The target is 2-dehydropantoate 2-reductase from Lactobacillaceae, possibly a single domain of it: MSKVVFNAVCNTLCTMFEIQMCQFIAYDGVREMARQLFDEAFDACERAGIYLIESCQEETDSVISISQAYKYHYPSMYQDFSKGRPTEVDYINGYIAKLGRAHDYICKTHEFVVHEVHLAETMRQFK

Our starting binder is a 64-residue miniprotein: SKKEEVQKIIKKASTSLNRPIKSYEESAADDDDDDDDARERRGYYELLLFFRARLRRLSRLVSQ

Co-folded model of the target and the binder:
């Protein structure tokens, strides 16, 4: 679960903004979006009775540390997207959003990024 | 049709922005001026507005 939550932030944001891991902290507002994604995932897991070993703050700090360590790395979701393949956003952010809804919690930021990635996937065909 | 598919996705994405924009609207009005966290919250609000404006423009282009 912790790896799914980490990927729900890093893979999705890098794909949505078309950035490398090292650019993650360079843009105003992107860290806050990451925090919202982490907060919602932790809240959904808490409601579902799923224990996460690391805290939301530790996961957020891990993203910063990992992005600095792998600064020129493109995550697998971005690689799939850039090659015209369907992404796995439904199985990462979509899974978290469904988990939340099953427990009366709306993961609003996860639902938004799912729709944005779907739009980007669809718009590739209209160039 | 593909046009209808795109319009449906735009509508879903636009609807998804309503709650986040409203949640962060107060952050844009907050005069807490030099706090790094406040700057990040304001930056996020502006990012949400950017997405909304982009979706509205795309919706008009697809509707023609």

The binder lays two helices across a largely helical site. In the target's middle patch are Met16, Phe17, Phe112 and Leu119. Target Met123 and Phe126 lie toward one end, and a polar stretch including Asp28, Arg31, Glu32 and Gln36 toward the other. All the structures and outcomes here come from prediction rather than measurement, so real binding may differ.

Each trial changes binder residues in the current lead, initially our starting design.

## Trial 1

We begin with Ile9 to Leu and Leu58 to Phe, on opposite helices but both touching target Leu119. The result is a predicted loss, with no reliable pose. Both stay hydrophobic, so shape may be the difficulty.

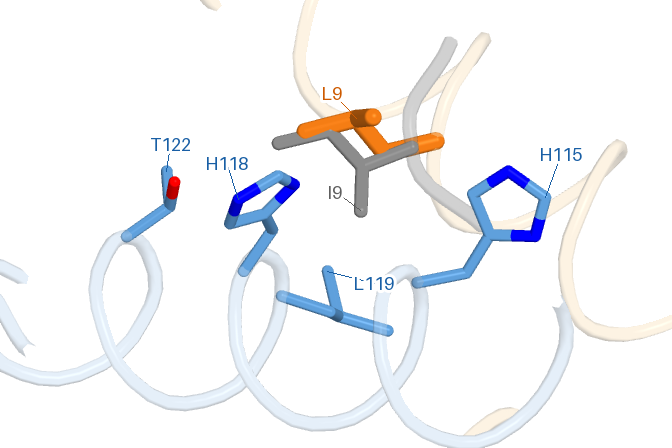
Ile9 to Leu near target His115, His118, Leu119 and Thr122, with the old side chain gray, the new one orange and the target blue. Here and below, any dashes link polar atoms that lie close in one sampled model; some don't hold up in repeat predictions, and the text doesn't count them.

## Trial 2

Next come Glu40 to Arg, Tyr44 to Met and Leu47 to Gln, all on the second helix. Glu40 forms a salt bridge with target Arg31, Tyr44 covers target Gly29, Glu32, Met33 and Gln36, and Leu47 meets target Phe17. Predicted binding falls sharply, leaving the pose uncertain. Reversed charge and lost hydrophobic surface could both contribute.

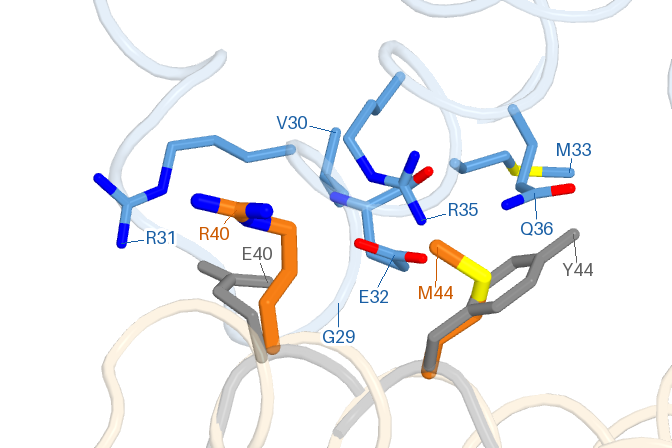
Glu40 to Arg and Tyr44 to Met, overlaid on the lead's pose near target Arg31, Glu32 and Met33.

## Trial 3

Now we try Tyr24 to Phe, Phe51 to Asn and Arg54 to Ser. Tyr24 hydrogen-bonds to target Glu32 and Gln36, Phe51 nestles against target Met16, Phe17, Phe112 and Glu116, and Arg54 pairs with that glutamate. This is predicted to impair binding severely, and no dependable pose emerges. Small, polar asparagine probably suits the greasy patch poorly, though a hydroxyl and a charge disappear too.

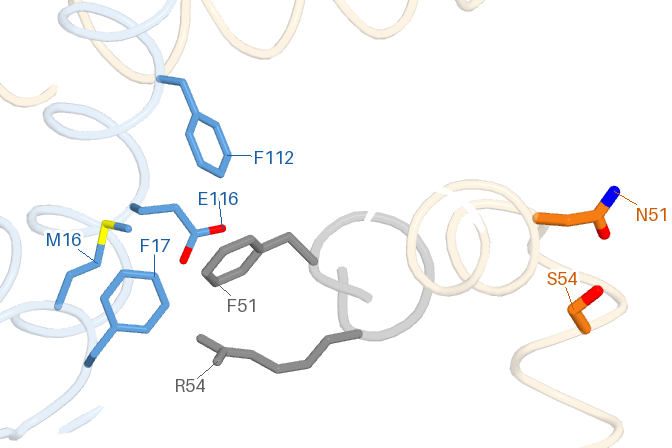
Phe51 to Asn and Arg54 to Ser, overlaid on the lead's pose near target Phe17, Phe112 and Glu116.

## Trial 4

Tyr24 to Leu replaces that same hydrogen-bonding ring, while Leu47 to Ala shortens the side chain against target Phe17. We get a large predicted loss and an unresolved pose. Alanine may simply be too short to reach.

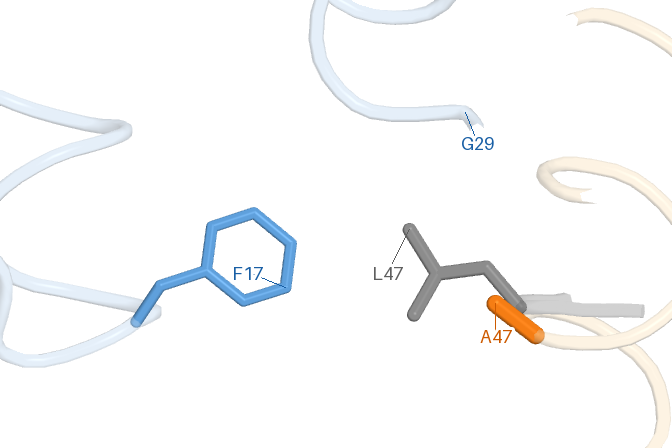
Leu47 to Ala, overlaid on the lead's pose beside target Phe17 and Gly29.

## Trial 5

Here the changes are Lys2 to Arg, Ser23 to Gln and Glu40 to Arg. Lys2 touches target Phe126, Ser23 has no stable partner, and Glu40 pairs with target Arg31. Predicted binding weakens, with no clear placement. Putting one arginine opposite another is a possible cause.

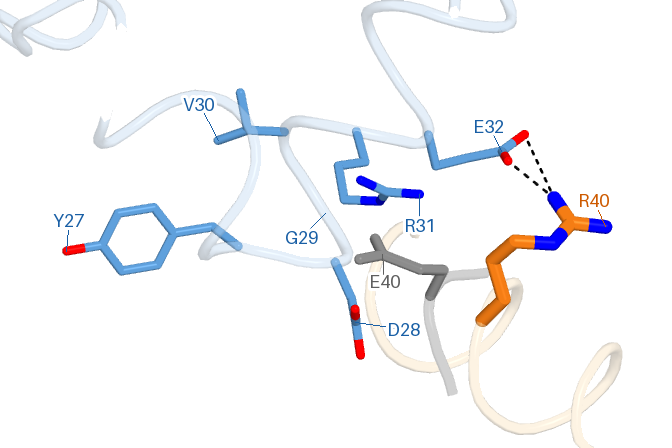
Glu40 to Arg near target Asp28, Arg31 and Glu32.

## Trial 6

On the first helix, Ile9 to Thr and Leu17 to Val alter residues lying against target Leu119 and Phe112, respectively. The predicted loss is large and the pose unreliable. Both replacements are smaller and branch close to the backbone, which may thin the packing and weaken the helix.

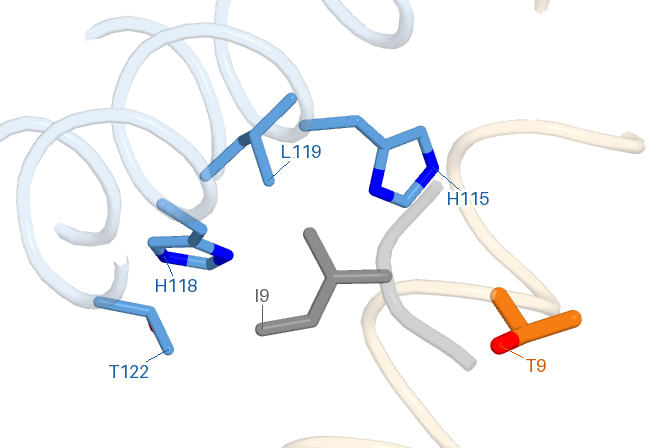
Ile9 to Thr, overlaid on the lead's pose near target His118, Leu119 and Thr122.

## Trial 7

Lys12, which leans on target His115, goes to Ser, and so does Tyr44, which lies over target Gly29 and Met33. The pair is predicted to impair binding greatly, without a settled pose. Serine presumably cannot cover what the larger side chains did.

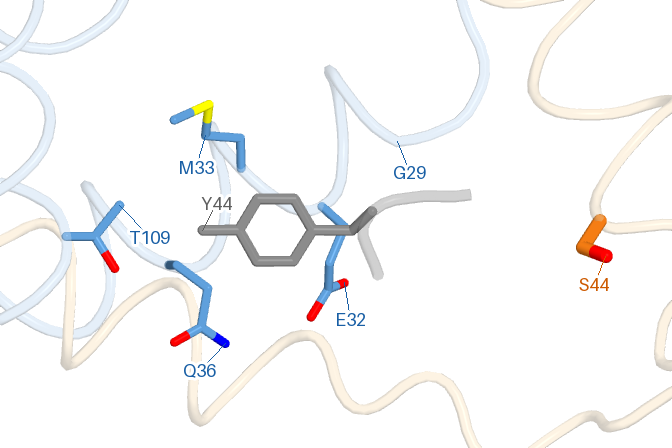
Tyr44 to Ser, overlaid on the lead's pose near target Gly29, Glu32, Met33 and Gln36.

## Trial 8

Consider Pro20 to Tyr and Ser23 to Leu. The proline touches target Lys108, while the serine has no lasting contact. A large predicted loss follows, with the binder's position in doubt. The added bulk may crowd this edge.

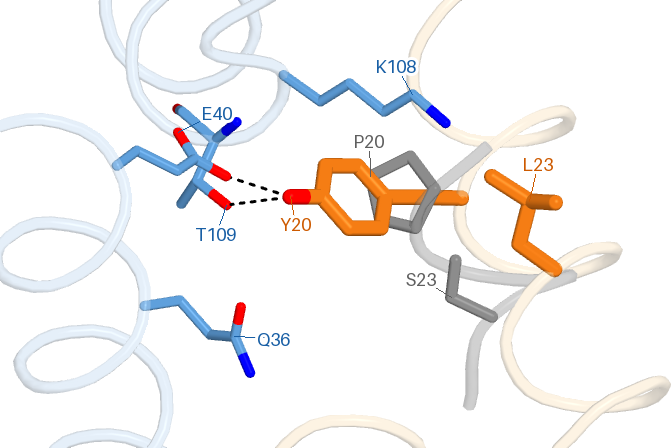
Pro20 to Tyr and Ser23 to Leu near target Gln36, Lys108 and Thr109.

## Trial 9

We combine Lys12 to Ser, beside target His115, with Tyr24 to Asn and Tyr44 to Trp, where both tyrosines contact target Glu32 and Gln36. Predicted binding drops steeply, and there is no trustworthy pose. Keeping position 44 aromatic does not suffice in this combination.

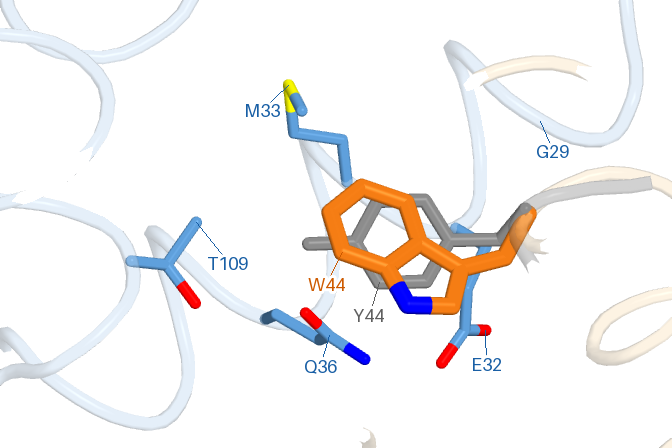
Tyr44 to Trp near target Gly29, Glu32, Met33 and Gln36.

## Trial 10

The changes are Ser16 to Thr, against target Phe112, and Leu61 to Arg, which starts without a steady partner. Together they give a predicted gain and become the current lead. Thr16 reaches target Glu111 as well as Phe112, while Arg61 stays out of steady contact. Elsewhere, binder Ile9 picks up target His115, and binder Arg39 meets target Asp28. Threonine's extra methyl may fill a gap, though Arg61 could help indirectly.

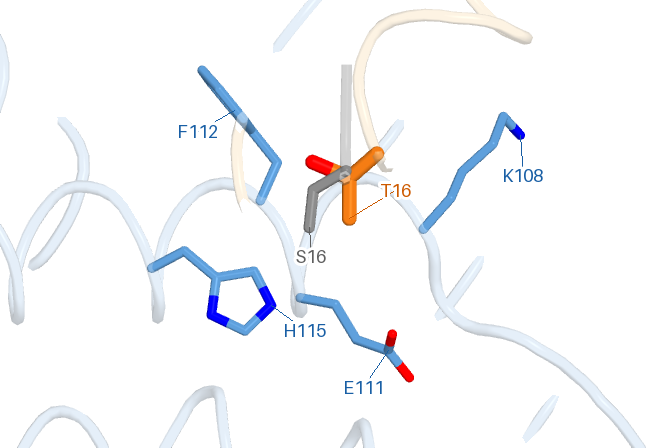
Ser16 to Thr near target Glu111, Phe112 and His115.

## Trial 11

We return to the second helix with Tyr44 to Trp, Leu47 to Ile and Leu55 to Val. Tyr44 covers target Met33 and its neighbors, Leu47 meets target Phe17, and Leu55 only grazes target Phe112, Glu116 and Leu119. These conservative-looking changes bring a large predicted loss and no firm pose. This face may need particular shapes as well as hydrophobicity.

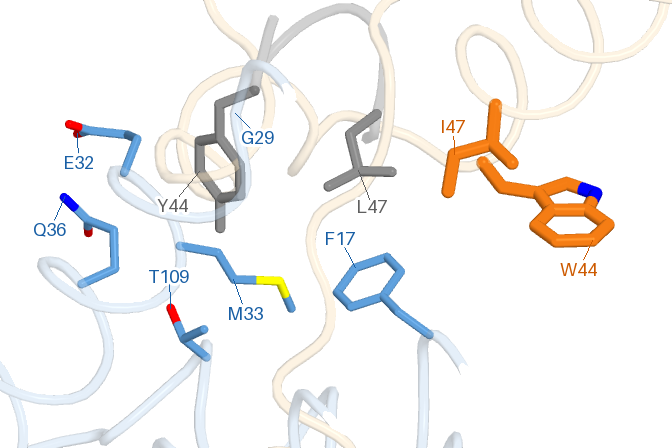
Tyr44 to Trp and Leu47 to Ile, overlaid on the lead's pose near target Phe17, Gly29 and Met33.

## Trial 12

Now take Tyr24 to Asn and Glu40 to Asp. Tyr24 hydrogen-bonds to target Glu32 and Gln36, while Glu40 engages target Arg31 and the nearby backbone. This is predicted to impair binding heavily, leaving the placement unclear. Both side chains stay polar but may fall short of their partners.

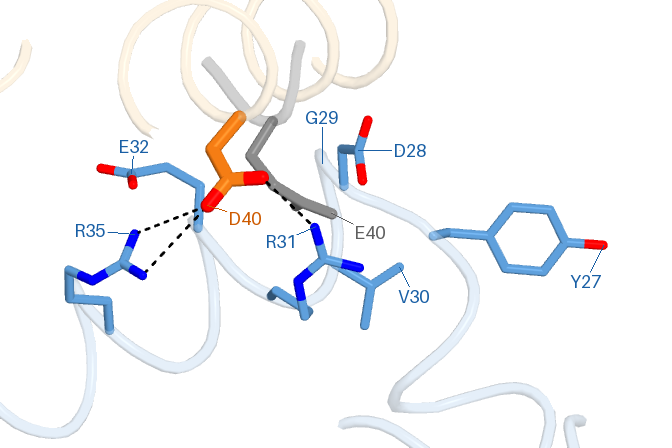
Glu40 to Asp near target Asp28, Gly29, Arg31 and Glu32.

## Trial 13

Val6 to Leu and Pro20 to Val change residues touching target Met123 and Lys108, respectively. The pair is predicted to improve binding and joins the current lead. Leu6 spans target Thr122, Met123 and Phe126, and Val20 keeps the Lys108 contact. Neighboring contacts rearrange, and binder Tyr24 gives up its hydrogen bond to target Glu32. Leucine's longer reach may help, as may removing a proline from the helix.

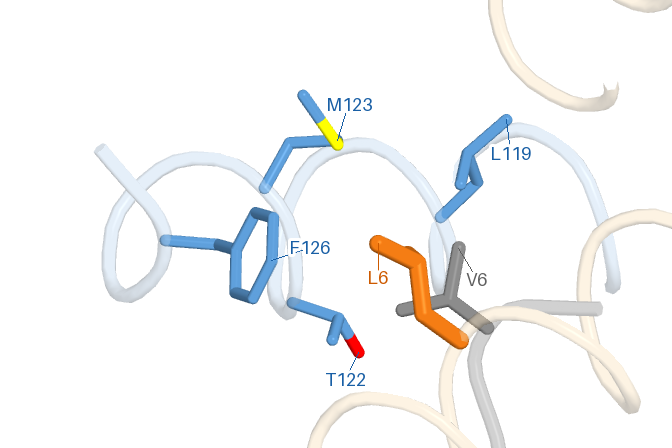
Val6 to Leu near target Thr122, Met123 and Phe126.

## Trial 14

Next are Val20 to Glu, against target Lys108, and Leu47 to Phe, against target Phe17. The outcome is a large predicted loss with no credible pose. A charge pair and stacked rings look plausible on paper, and without contacts the cause stays open.

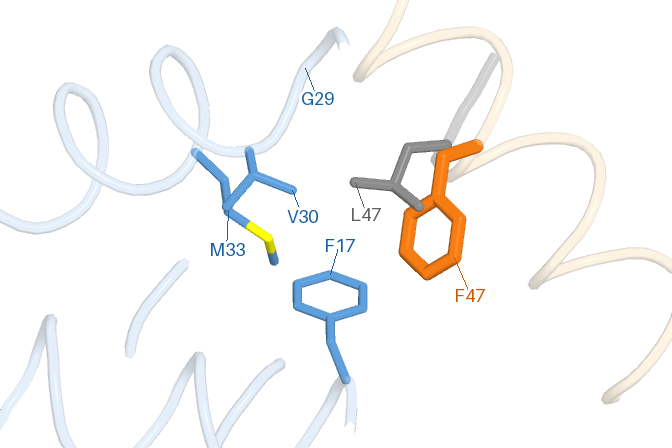
Leu47 to Phe, overlaid on the lead's pose near target Phe17, Gly29 and Met33.

## Trial 15

We pair Arg39 to Tyr with Leu47 to Ala. Arg39 just brushes target Asp28, and Leu47 rests on target Phe17. Again the predicted loss is large. Tyr39 settles against Asp28, but Ala47 has no steady contact, and binder Glu40 loses hydrogen bonds to the target backbone. An uncovered Phe17 is a likely contributor.

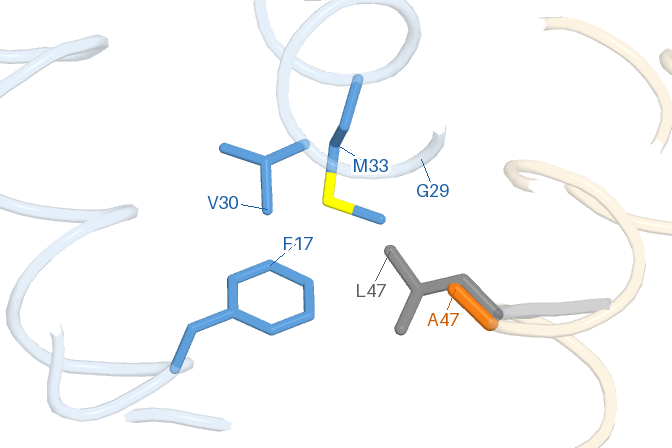
Leu47 to Ala near target Phe17, Gly29 and Met33.

## Trial 16

Here we make Glu40 to Asp, at the salt bridge with target Arg31, and Leu47 to Phe, beside target Phe17. The combination is predicted to impair binding. Phe47 touches target Phe17 and Gly29. Asp40 loses the salt bridge and backbone hydrogen bonds and sits against target Asp28, so it may suffer repulsion without compensation.

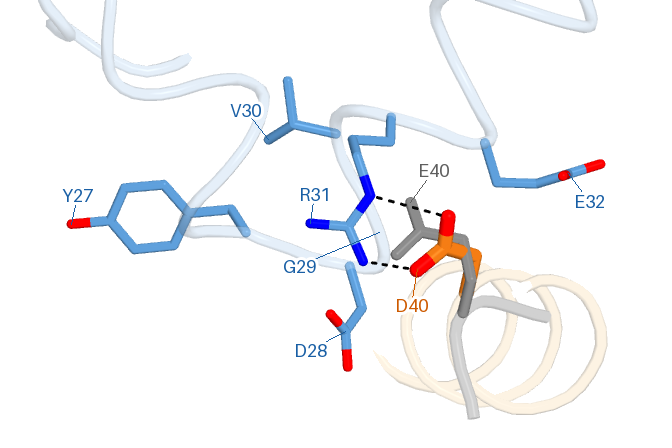
Glu40 to Asp near target Asp28, Gly29 and Arg31.

## Trial 17

This trial makes Ala13 to Glu, Arg39 to Pro and Tyr44 to Arg. Ala13 touches target His115, Arg39 skims target Asp28, and Tyr44 covers target Gly29, Glu32, Met33 and Gln36. We see a large predicted loss, and the binder shifts. Glu13 hydrogen-bonds to His115 but approaches the negative target Glu116. Arg44 pairs with Glu32, yet drops the tyrosine's other contacts and nears the positive target Arg35. These new bonds probably cannot repay the repulsion and lost packing, and Pro39 may strain its helix.

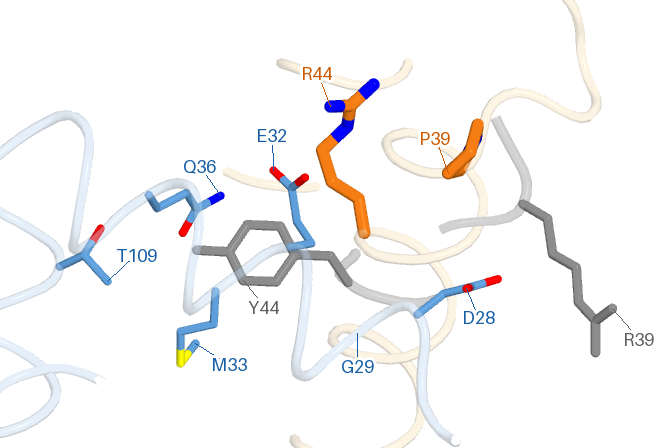
Tyr44 to Arg and Arg39 to Pro near target Asp28, Glu32 and Met33.

## Trial 18

Now come Lys2 to Leu, Ile9 to Gln and Glu40 to Leu. Lys2 hydrogen-bonds to target Gln125 and touches Phe126, and Ile9 contacts target His118, Leu119 and Thr122. Glu40 holds target Arg31 and the adjacent backbone, close to target Asp28.

The set gives a predicted gain and becomes the current lead. Leu2 lies against Gln125 and Phe126, while Gln9 keeps isoleucine's partners and adds a hydrogen bond to Thr122. Leu40 trades the polar bonds for contact with Asp28. Binder Leu47 also reaches target Gly29, and binder Val62 reaches target Phe126.

The salt bridge is therefore dispensable in this setting. A neutral residue at 40 may help by avoiding repulsion from both Asp28 and Arg31, but we cannot divide the credit among the changes.

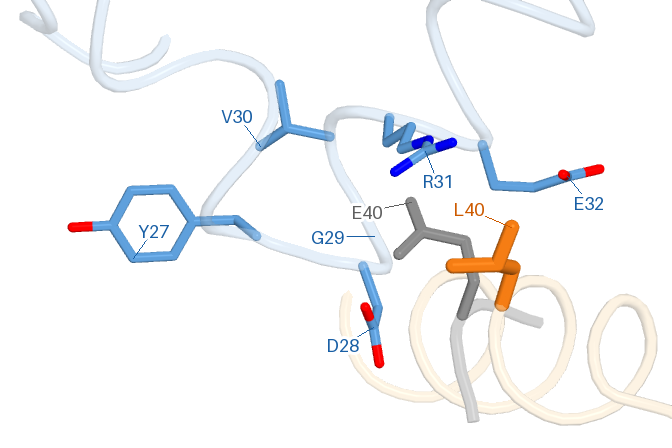
Glu40 to Leu near target Asp28, Gly29 and Arg31.

## Trial 19

We try Lys12 to Ile, against target His115, and Phe51 to Met, against target Met16, Phe17, Phe112 and Glu116. Predicted binding is essentially unchanged, so we keep the current lead. Ile12 still touches His115, and Met51 retains all but Met16, while binder Thr16 loses target His115. Sizeable nonpolar side chains seem tolerable at both positions, unless opposing effects cancel.

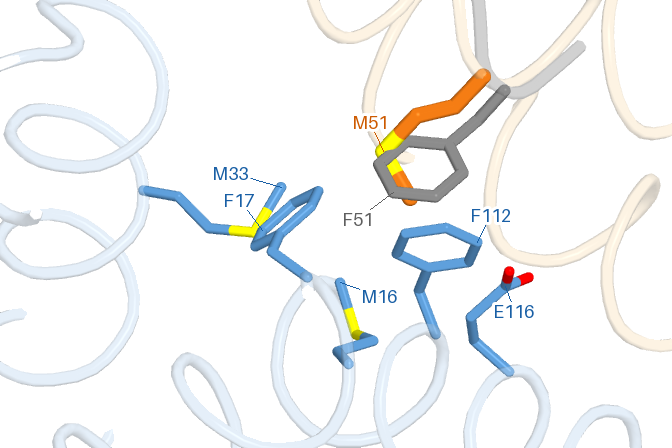
Phe51 to Met near target Met16, Phe17, Phe112 and Glu116.

## What this target wants

The best design overall comes from trial 18 and also carries the changes from trials 10 and 13. It shows a large predicted gain over the start, with a confidently modelled interface.

Its sequence is: SLKEELQKQIKKASTTLNRVIKSYEESAADDDDDDDDARLRRGYYELLLFFRARLRRLSRRVSQ

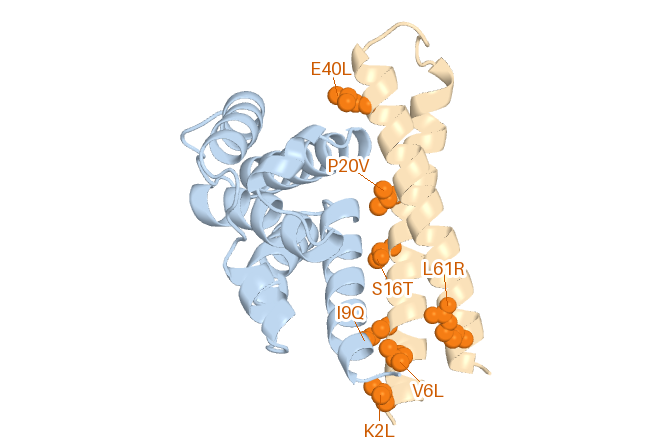
The whole final complex, with the target pale blue, the binder pale orange and the side chains that differ from the start as orange spheres.

Because changes always came in groups, individual preferences remain inferences. The predictions favor a hydrophobic center: binder Leu47 on target Phe17, Phe or Met at 51 against target Phe17 and Phe112, Leu17 on target Phe112, and Ile10 and Leu58 on target Leu119. Beside it, they favor keeping binder Tyr44 across target Gly29, Glu32, Met33 and Gln36.

Along the first helix, they favor leucines at 2 and 6 by target Phe126, Gln9 bonding to target Thr122, and modest side chains such as Thr16 and Val20. At the polar end, they favor neutral Leu40, with binder Arg39 pairing with target Asp28.

The things to avoid, by these predictions, are small polar residues at binder positions 44 and 51, and Arg or Asp at 40. Be wary of replacing Tyr44 or Leu47 even with something similar, since every variant that did so gave a predicted loss.